User: The target is the H/ACA RNA-protein complex protein Gar1, from an unclassified Candidatus Bathyarchaeota.

Target sequence: MRRSDGFLYPCSITGDNLNRIGRVLHISPSGKAVLKAETVPRIGDTVLNGKGRVVGRVFDILGPVDSPYVEVEVESKRKIVGRLLYVSPKPKNLKRKVKRRKPR

Starting nanobody, numbered sequentially along the chain: QVQLVESGGGLVQAGGSLRLSCAASGSDLRLYQSGWYRQAPGKQRELVAAIYVLGETEYADSVKGRFTLSRDNAKNTVYLQMNSLKPEDTAVYYCNVKDVRSYWGQGTQVTVSS

Predicted structure:
């Protein structure tokens, strides 16, 4: 994990360990991107696109306990419908990240 | 808290080179989007180069081929190598680190004389 030269294992945070939230289905009336949760994030989590660029934050988690939806406050609404979005875990919370959370 | 210490700016003749450094503390830069912005007098701050969480980089068109962004994870430092400098590159250069919020360095002046 010490260098990005391709033959050392990078930190588990780099590469393929971003948590996929799901695909943006539509923009809500309040201007939030709405995704059906494939993985349930935490409110306030940083939201990234497939390149790892910051595109917003998790605003709320809605809907049935067994099939929740995620609202994302996005920096831009342009071309976001249909995109896959991901969350980046905070470094300080990696080990204590997360019991599963469901909306009440 | 994320803290950023910038260095490496200065005065250089056109065609010359400078290397900017941004040492970060309070965060692991591999987990953040980071990069460099610049602001010339009377202009809005503009992106120069960014490295995204997965390691992909992006450059402003005006600097492609002349500037190279790199990251040294052991030193938790991001670098901007600036070659073939032009007077229009004169600006204050700011290190930026971002998750939900942006964190900024205080800026380092780069002045390129004719």
């Amino acid at each position: 994990m010490r260098r990005s030269d391709g033959f050392l294992y990078p930190c588990s945070i780099t590469g393929d360990n971003l948590n996929r939230i799901g695909r943006v289905l539509h923009i809500s009336p309040s201007g939030k991107a709405v995704l059906k949760a494939e993985t349930v994030p935490r409110i306030g989590d940083t939201v990234l696109n497939g390149k790892g660029r910051v595109v917003g934050r998790v605003f709320d988690i809605l809907g049935p306990v067994d099939s929740p939806y995620v609202e994302v406050e996005v920096e831009s609404k342009r071309k976001i419908v249909g995109r896959l979005l991901y969350v980046s875990p905070k470094p300080k919370n990696l080990k204590r990240k997360v019991k599963r959370r469901k909306p009440r | 808290q994320v803290q950023l210490v910038e260095s490496g700016g200065g005065l250089v003749q056109a065609g010359g080179s400078l290397r900017l450094s941004c040492a970060a503390s309070g965060s692991d830069l591999r987990l953040y989007q980071s990069g460099w912005y610049r602001q010339a007098p009377g202009k809005q701050r503009e992106l120069v180069a960014a490295i995204y969480v997965l390691g992909e980089t992006e450059y402003a068109d005006s600097v492609k081929g002349r500037f190279t962004l790199s990251r040294d994870n052991a030193k938790n430092t991001v670098y901007l190598q600036m070659n073939s400098l032009k007077p229009e590159d004169t600006a204050v250069y700011y290190c930026n680190v971002k998750d939900v919020r942006s964190y900024w360095g205080q800026g380092t002046q780069v002045t390129v004389s004719s």

Model: The structures and binding effects here are all model predictions, so experiments might show something different.

User: What does Q33E, written Q33->E, do together with S34->A in the binder's CDR1?

Model: Q33->E + S34->A is predicted to weaken binding. The binder's Q33 hydrogen-bonds to the backbone of target V54, while S34 has no lasting contact. The variant has no reliable pose, and this trial cannot separate the swaps. The starting design remains the running best.

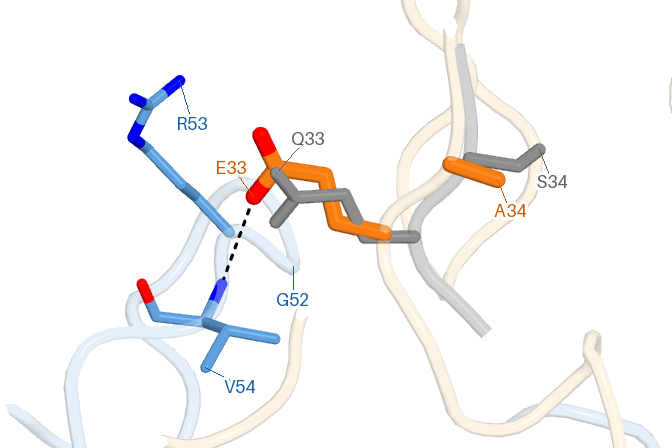
Q33->E + S34->A near target G52, R53 and V54, with old side chains in gray, new ones in orange and target residues in blue. Only one of the repeated predictions is pictured each time, with dashes for its possible hydrogen bonds; the text goes by what most predictions agree on, which may be fewer bonds.

User: What about Q33->E alone?

Model: It too is predicted to bind more weakly, so this swap is enough to hurt. Again no dependable pose emerges. Glutamine's amide can donate a hydrogen bond to a backbone carbonyl and charged glutamate cannot, which may cost the link to target V54.

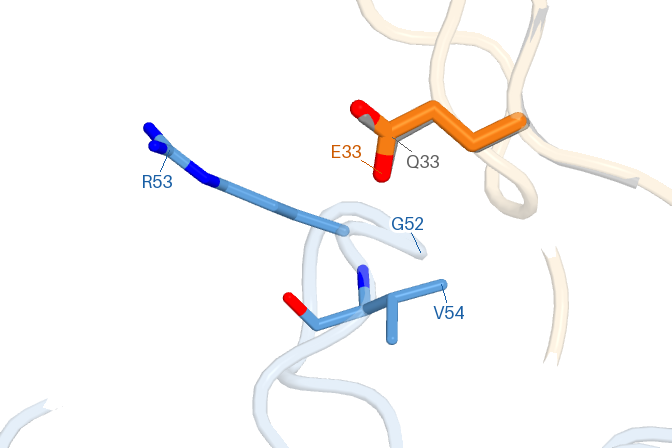
Q33->E laid onto the earlier pose, beside target G52, R53 and V54.

User: How does V100->Y in CDR3 fare?

Model: The calculation favors it, and it becomes the running best. The binder's V100 rests against target T46 and R57. In a shifted pose, Y100 keeps the R57 contact and hydrogen-bonds to T46 through its own backbone. An aromatic ring offers arginine a broad, flat face, which may help seat the loop.

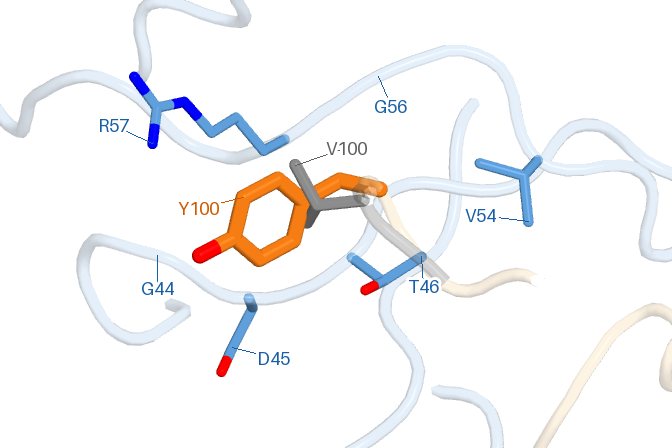
V100->Y with target T46, R57 and their neighbors.

User: What happens with Y32->K + Y52->L + L54->K?

Model: This set is predicted to destabilize the complex severely and is dropped. In the running best, binder Y32 touches target P91, while in CDR2, Y52 lies along target K51, G52 and R53, and L54 meets target L18. The variant cannot be placed with confidence. Losing rings and adding lysines near a basic surface could both hurt, but no swap is isolated.

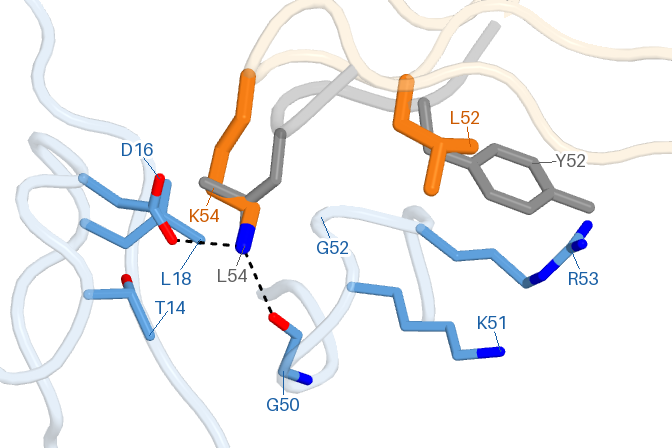
L54->K and Y52->L near target L18, K51, G52 and R53.

User: And L31->P + L54->F + G55->E?

Model: These are predicted to strengthen binding, and all carry forward into the running best. The pose shifts. Binder P31 keeps leucine's contact with target P91 and adds a hydrogen bond from its backbone to target S88. Binder F54 leaves target L18 for a patch formed by L48, G50, K51, G52 and Y86. Binder E55 just grazes target Y9, where glycine had no stable contact. The ring's wider footprint is a plausible contributor, though the credit belongs to the set.

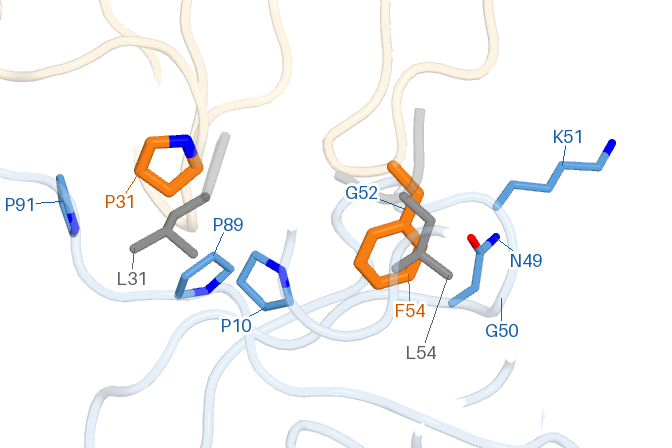
L54->F and L31->P near target G50, K51, G52, P89 and P91.

User: What does Y32->D do in CDR1?

Model: The calculation strongly disfavors it. Binder Y32 no longer holds a steady target contact in the running best, yet the aspartate variant has no trustworthy pose. The contacts don't explain this; perhaps the ring supports the loop's shape.

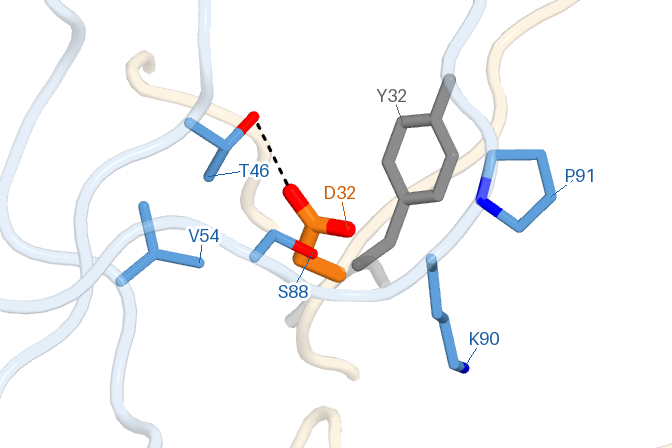
Y32->D near target T46, V54, S88, K90 and P91.

User: How about E55->H in CDR2?

Model: Predicted binding is essentially unchanged, so the running best keeps E55. Histidine sits against target Y9, which glutamate only brushes, and binder F54 gains a contact with target T14. The extra contact brings no clear benefit, suggesting some latitude at this position.

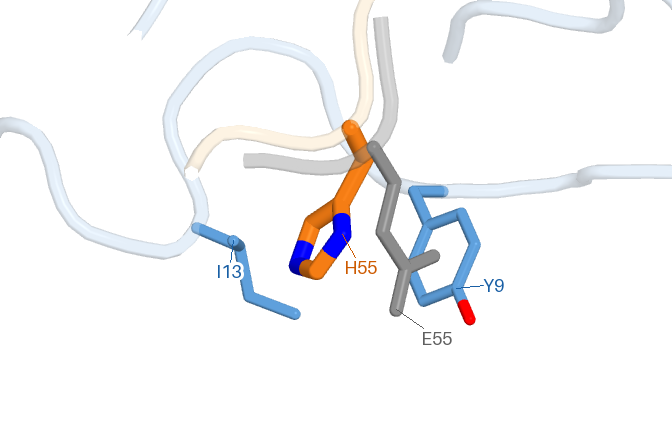
E55->H beside target Y9 and I13, with the old binder laid onto the new pose.

User: What comes of R30->I + E56->W + Y100->M?

Model: The variant is predicted to bind much more weakly and is set aside. In CDR1, I30 loses arginine's contact with target F7. In CDR2, W56 still touches target K51 but lacks glutamate's complementary charge. In CDR3, M100 leans on target T46 without the backbone hydrogen bond or the R57 contact. The pose moves, and binder F54 picks up target G15. Any of the losses could matter.

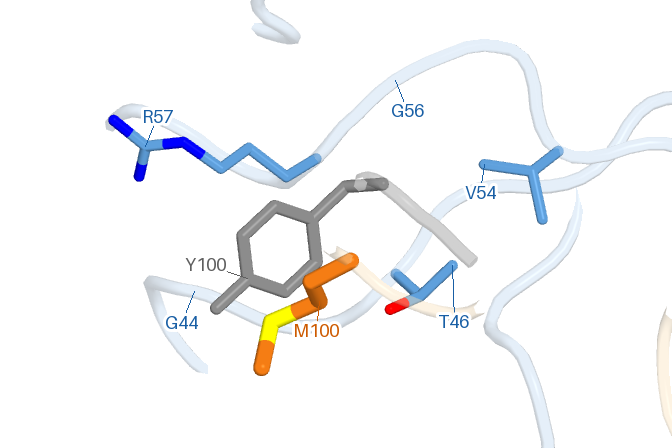
Y100->M with target T46, R57 and their neighbors.

User: What is the result of P31->S + Y52->S?

Model: The pair is predicted to weaken binding sharply and is not kept. Binder P31 engages target S88 and P91, and binder Y52 covers target K51 through R53; with the serines, no convincing pose is found. Serine has neither proline's rigidity nor tyrosine's broad surface, so either swap may be responsible.

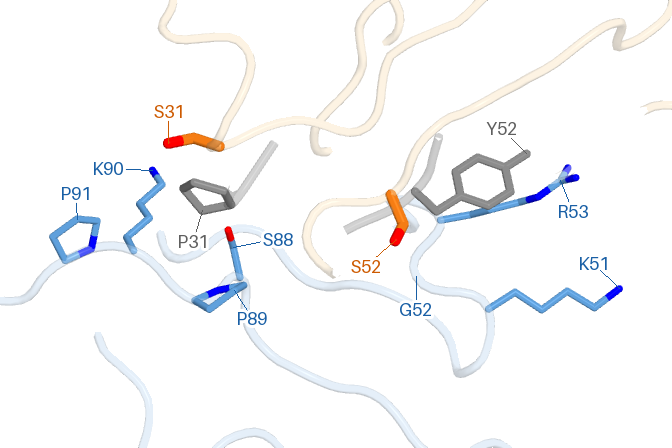
P31->S + Y52->S near target K51, G52, R53, S88 and P91.

User: And E56->K on its own?

Model: It is predicted to destabilize the complex greatly, so E56 stays. This binder glutamate lies against target K51, and the lysine variant's placement is uncertain. Although E56 shows no salt bridge, putting a positive charge beside K51 probably turns attraction into repulsion.

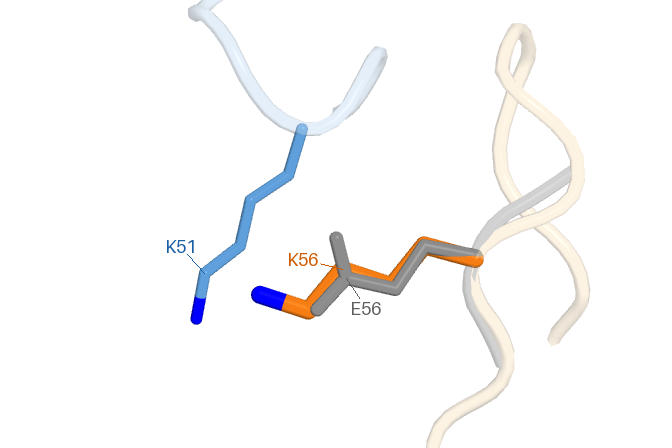
E56->K laid onto the earlier pose, beside target K51.

User: What about D28->R in CDR1?

Model: D28->R is heavily disfavored by the calculation. Binder D28 has no persistent target contact, and arginine leaves no reliable pose, so contacts offer no explanation. The nearby target tail is rich in lysine and arginine, making charge repulsion one possibility.

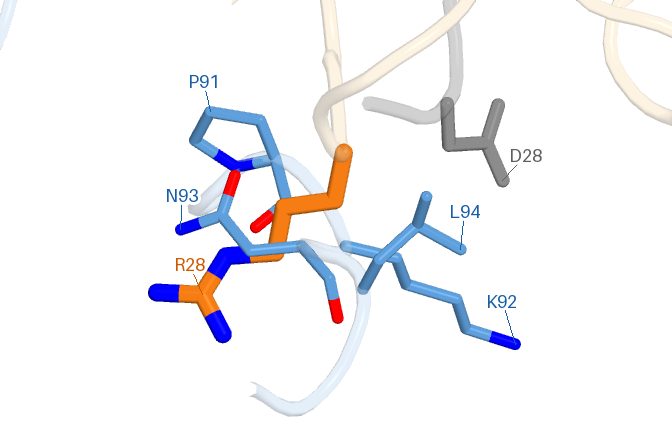
D28->R laid onto the earlier pose, near target P91, K92, N93 and L94.

User: How does D28->F + Y52->A + E55->G turn out?

Model: It is predicted to bind far more weakly, and the running best stands. The swaps remove the charge at binder position 28, the ring lying along target K51 through R53, and the light touch on target Y9. No dependable pose results. The lost ring is a reasonable suspect, but so is the removal of acidic residues facing a basic target.

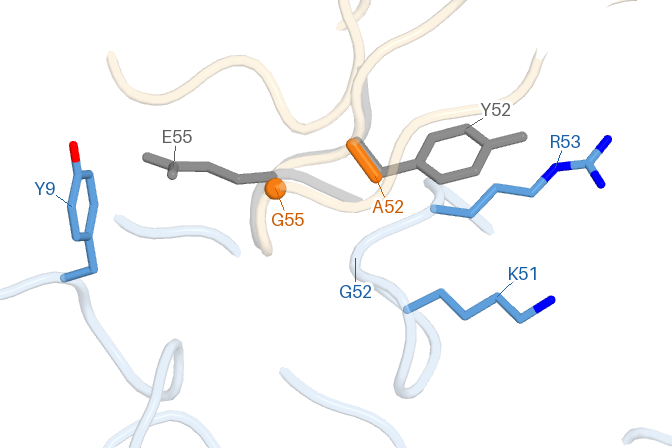
Y52->A and E55->G laid onto the earlier pose, near target Y9, K51, G52 and R53.

User: What do S27->W + Y52->Q + V53->R do?

Model: Together they are predicted to weaken binding substantially and are discarded. Binder S27 has no regular contact, and binder Y52 covers target K51 through R53. Binder V53 nestles against target L48 and G52, forming a backbone-to-backbone hydrogen bond with G52. The variant finds no credible pose. A long, charged arginine may fit poorly in valine's spot, though the other swaps could also be at fault.

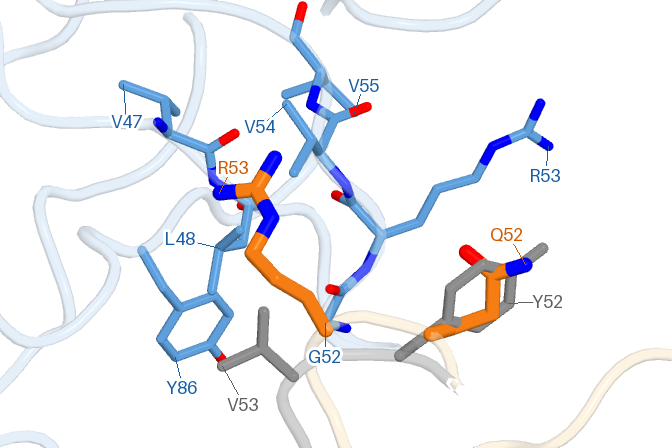
V53->R and Y52->Q laid onto the earlier pose, near target L48, G52, R53 and V54.

User: And D99->E + Y100->R in CDR3?

Model: The prediction is a much less stable complex, so neither swap is kept. Binder D99 rests on target T46, and binder Y100 engages T46 and R57. The variant cannot be positioned reliably. Arginine might repel target R57, but the longer acid at position 99 is not tested separately.

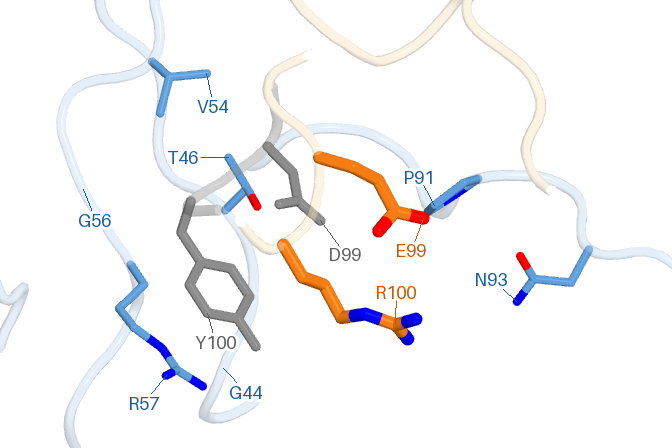
Y100->R + D99->E laid onto the earlier pose, near target T46, R57 and P91.

User: What does Y52->F do?

Model: It leaves predicted binding about the same, and the running best retains tyrosine. Binder F52 covers target K51, G52 and R53 just as Y52 does, so the hydroxyl appears dispensable. Every variant lacking a ring here fares badly, which hints that the ring matters, although each also carries other swaps.

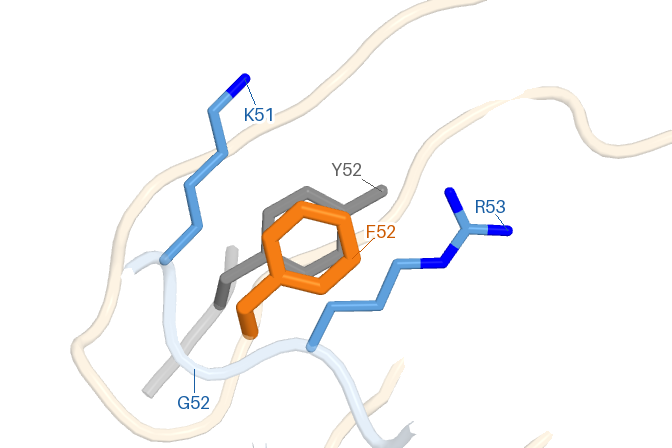
Y52->F beside target K51, G52 and R53.

User: How about D28->E?

Model: The calculation shows no clear preference, so D28 stays. Where aspartate has no steady contact, binder E28 hydrogen-bonds to the backbone of target K92 through both its backbone and side chain, and touches K92 and L94. These additions yield no evident gain. Tolerating glutamate but not arginine fits the idea that charge matters here.

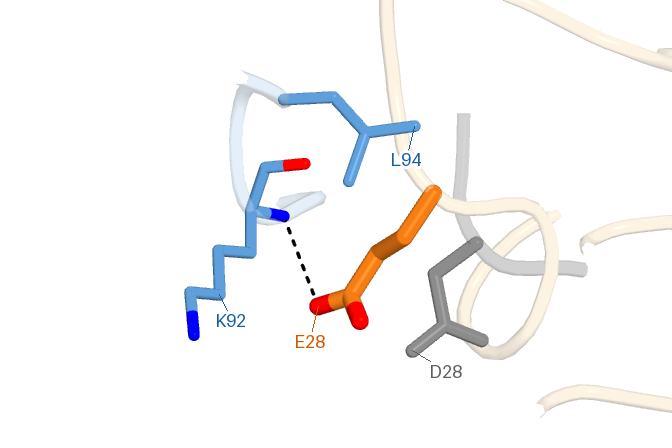
D28->E beside target K92 and L94.

User: What happens with G26->A + S34->A?

Model: The pair is predicted to stabilize the complex and becomes the running best. Neither binder position holds a steady target contact before or after. Elsewhere, binder F54 gains a contact with target P89, and binder E55 forms a salt bridge with target R3. The alanines may act indirectly by adjusting CDR1 and its surroundings, but their separate effects are unknown.

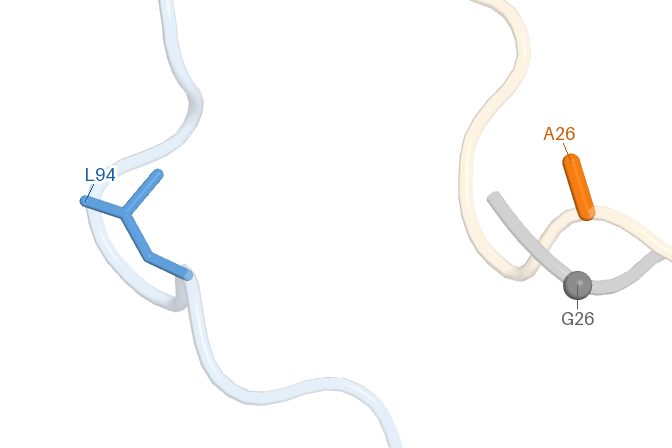
G26->A with target L94.

User: Which design is best overall?

Model: The one carrying G26->A + L31->P + S34->A + L54->F + G55->E + V100->Y. It has a confidently modelled interface and is predicted to bind much more tightly than the start.

Its sequence is: QVQLVESGGGLVQAGGSLRLSCAASASDLRPYQAGWYRQAPGKQRELVAAIYVFEETEYADSVKGRFTLSRDNAKNTVYLQMNSLKPEDTAVYYCNVKDYRSYWGQGTQVTVSS

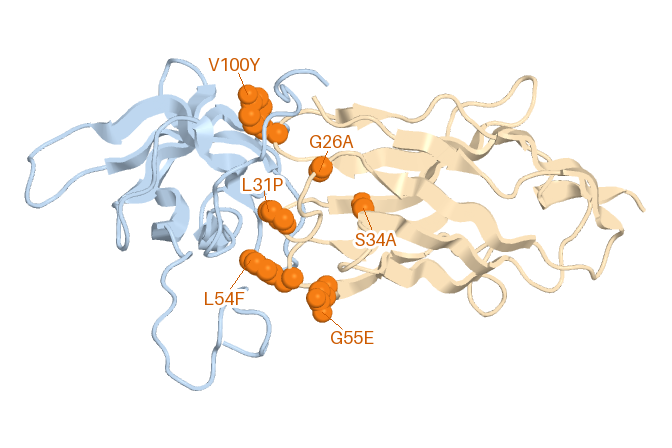
The whole final complex, with the target in pale blue, the binder in pale orange and side chains that differ from the start as orange spheres.

User: What does this target want from a binder?

Model: The predictions favor a CDR2 that wraps the target's L48 to R53 stretch. That means an aromatic ring at binder position 52, compact V53 with its backbone bond to target G52, and F54 spreading across target Y9, P10, L48, Y86 and P89. Binder E56 suits target K51, while position 55, where glutamate reaches target R3, seems more forgiving.

In CDR1, the favored design uses Q33's neutral amide against the backbone of target V54, P31 at target F7 and S88, and R30 at target D5 and F7. In CDR3, Y100 engages target T46 and R57, D99 rests on T46, and K98 pairs with target E75. Basic residues thus have a place where the target offers an acidic partner.

The calculations argue against positive charge at binder positions 28 and 56, glutamate at 33 and aspartate at 32. Less certainly, because those swaps come in groups, they disfavor losing the ring at 52 or 100 and putting basic residues at 53 or 54. Positions with no steady contact can still matter, and added contacts do not always improve predicted binding.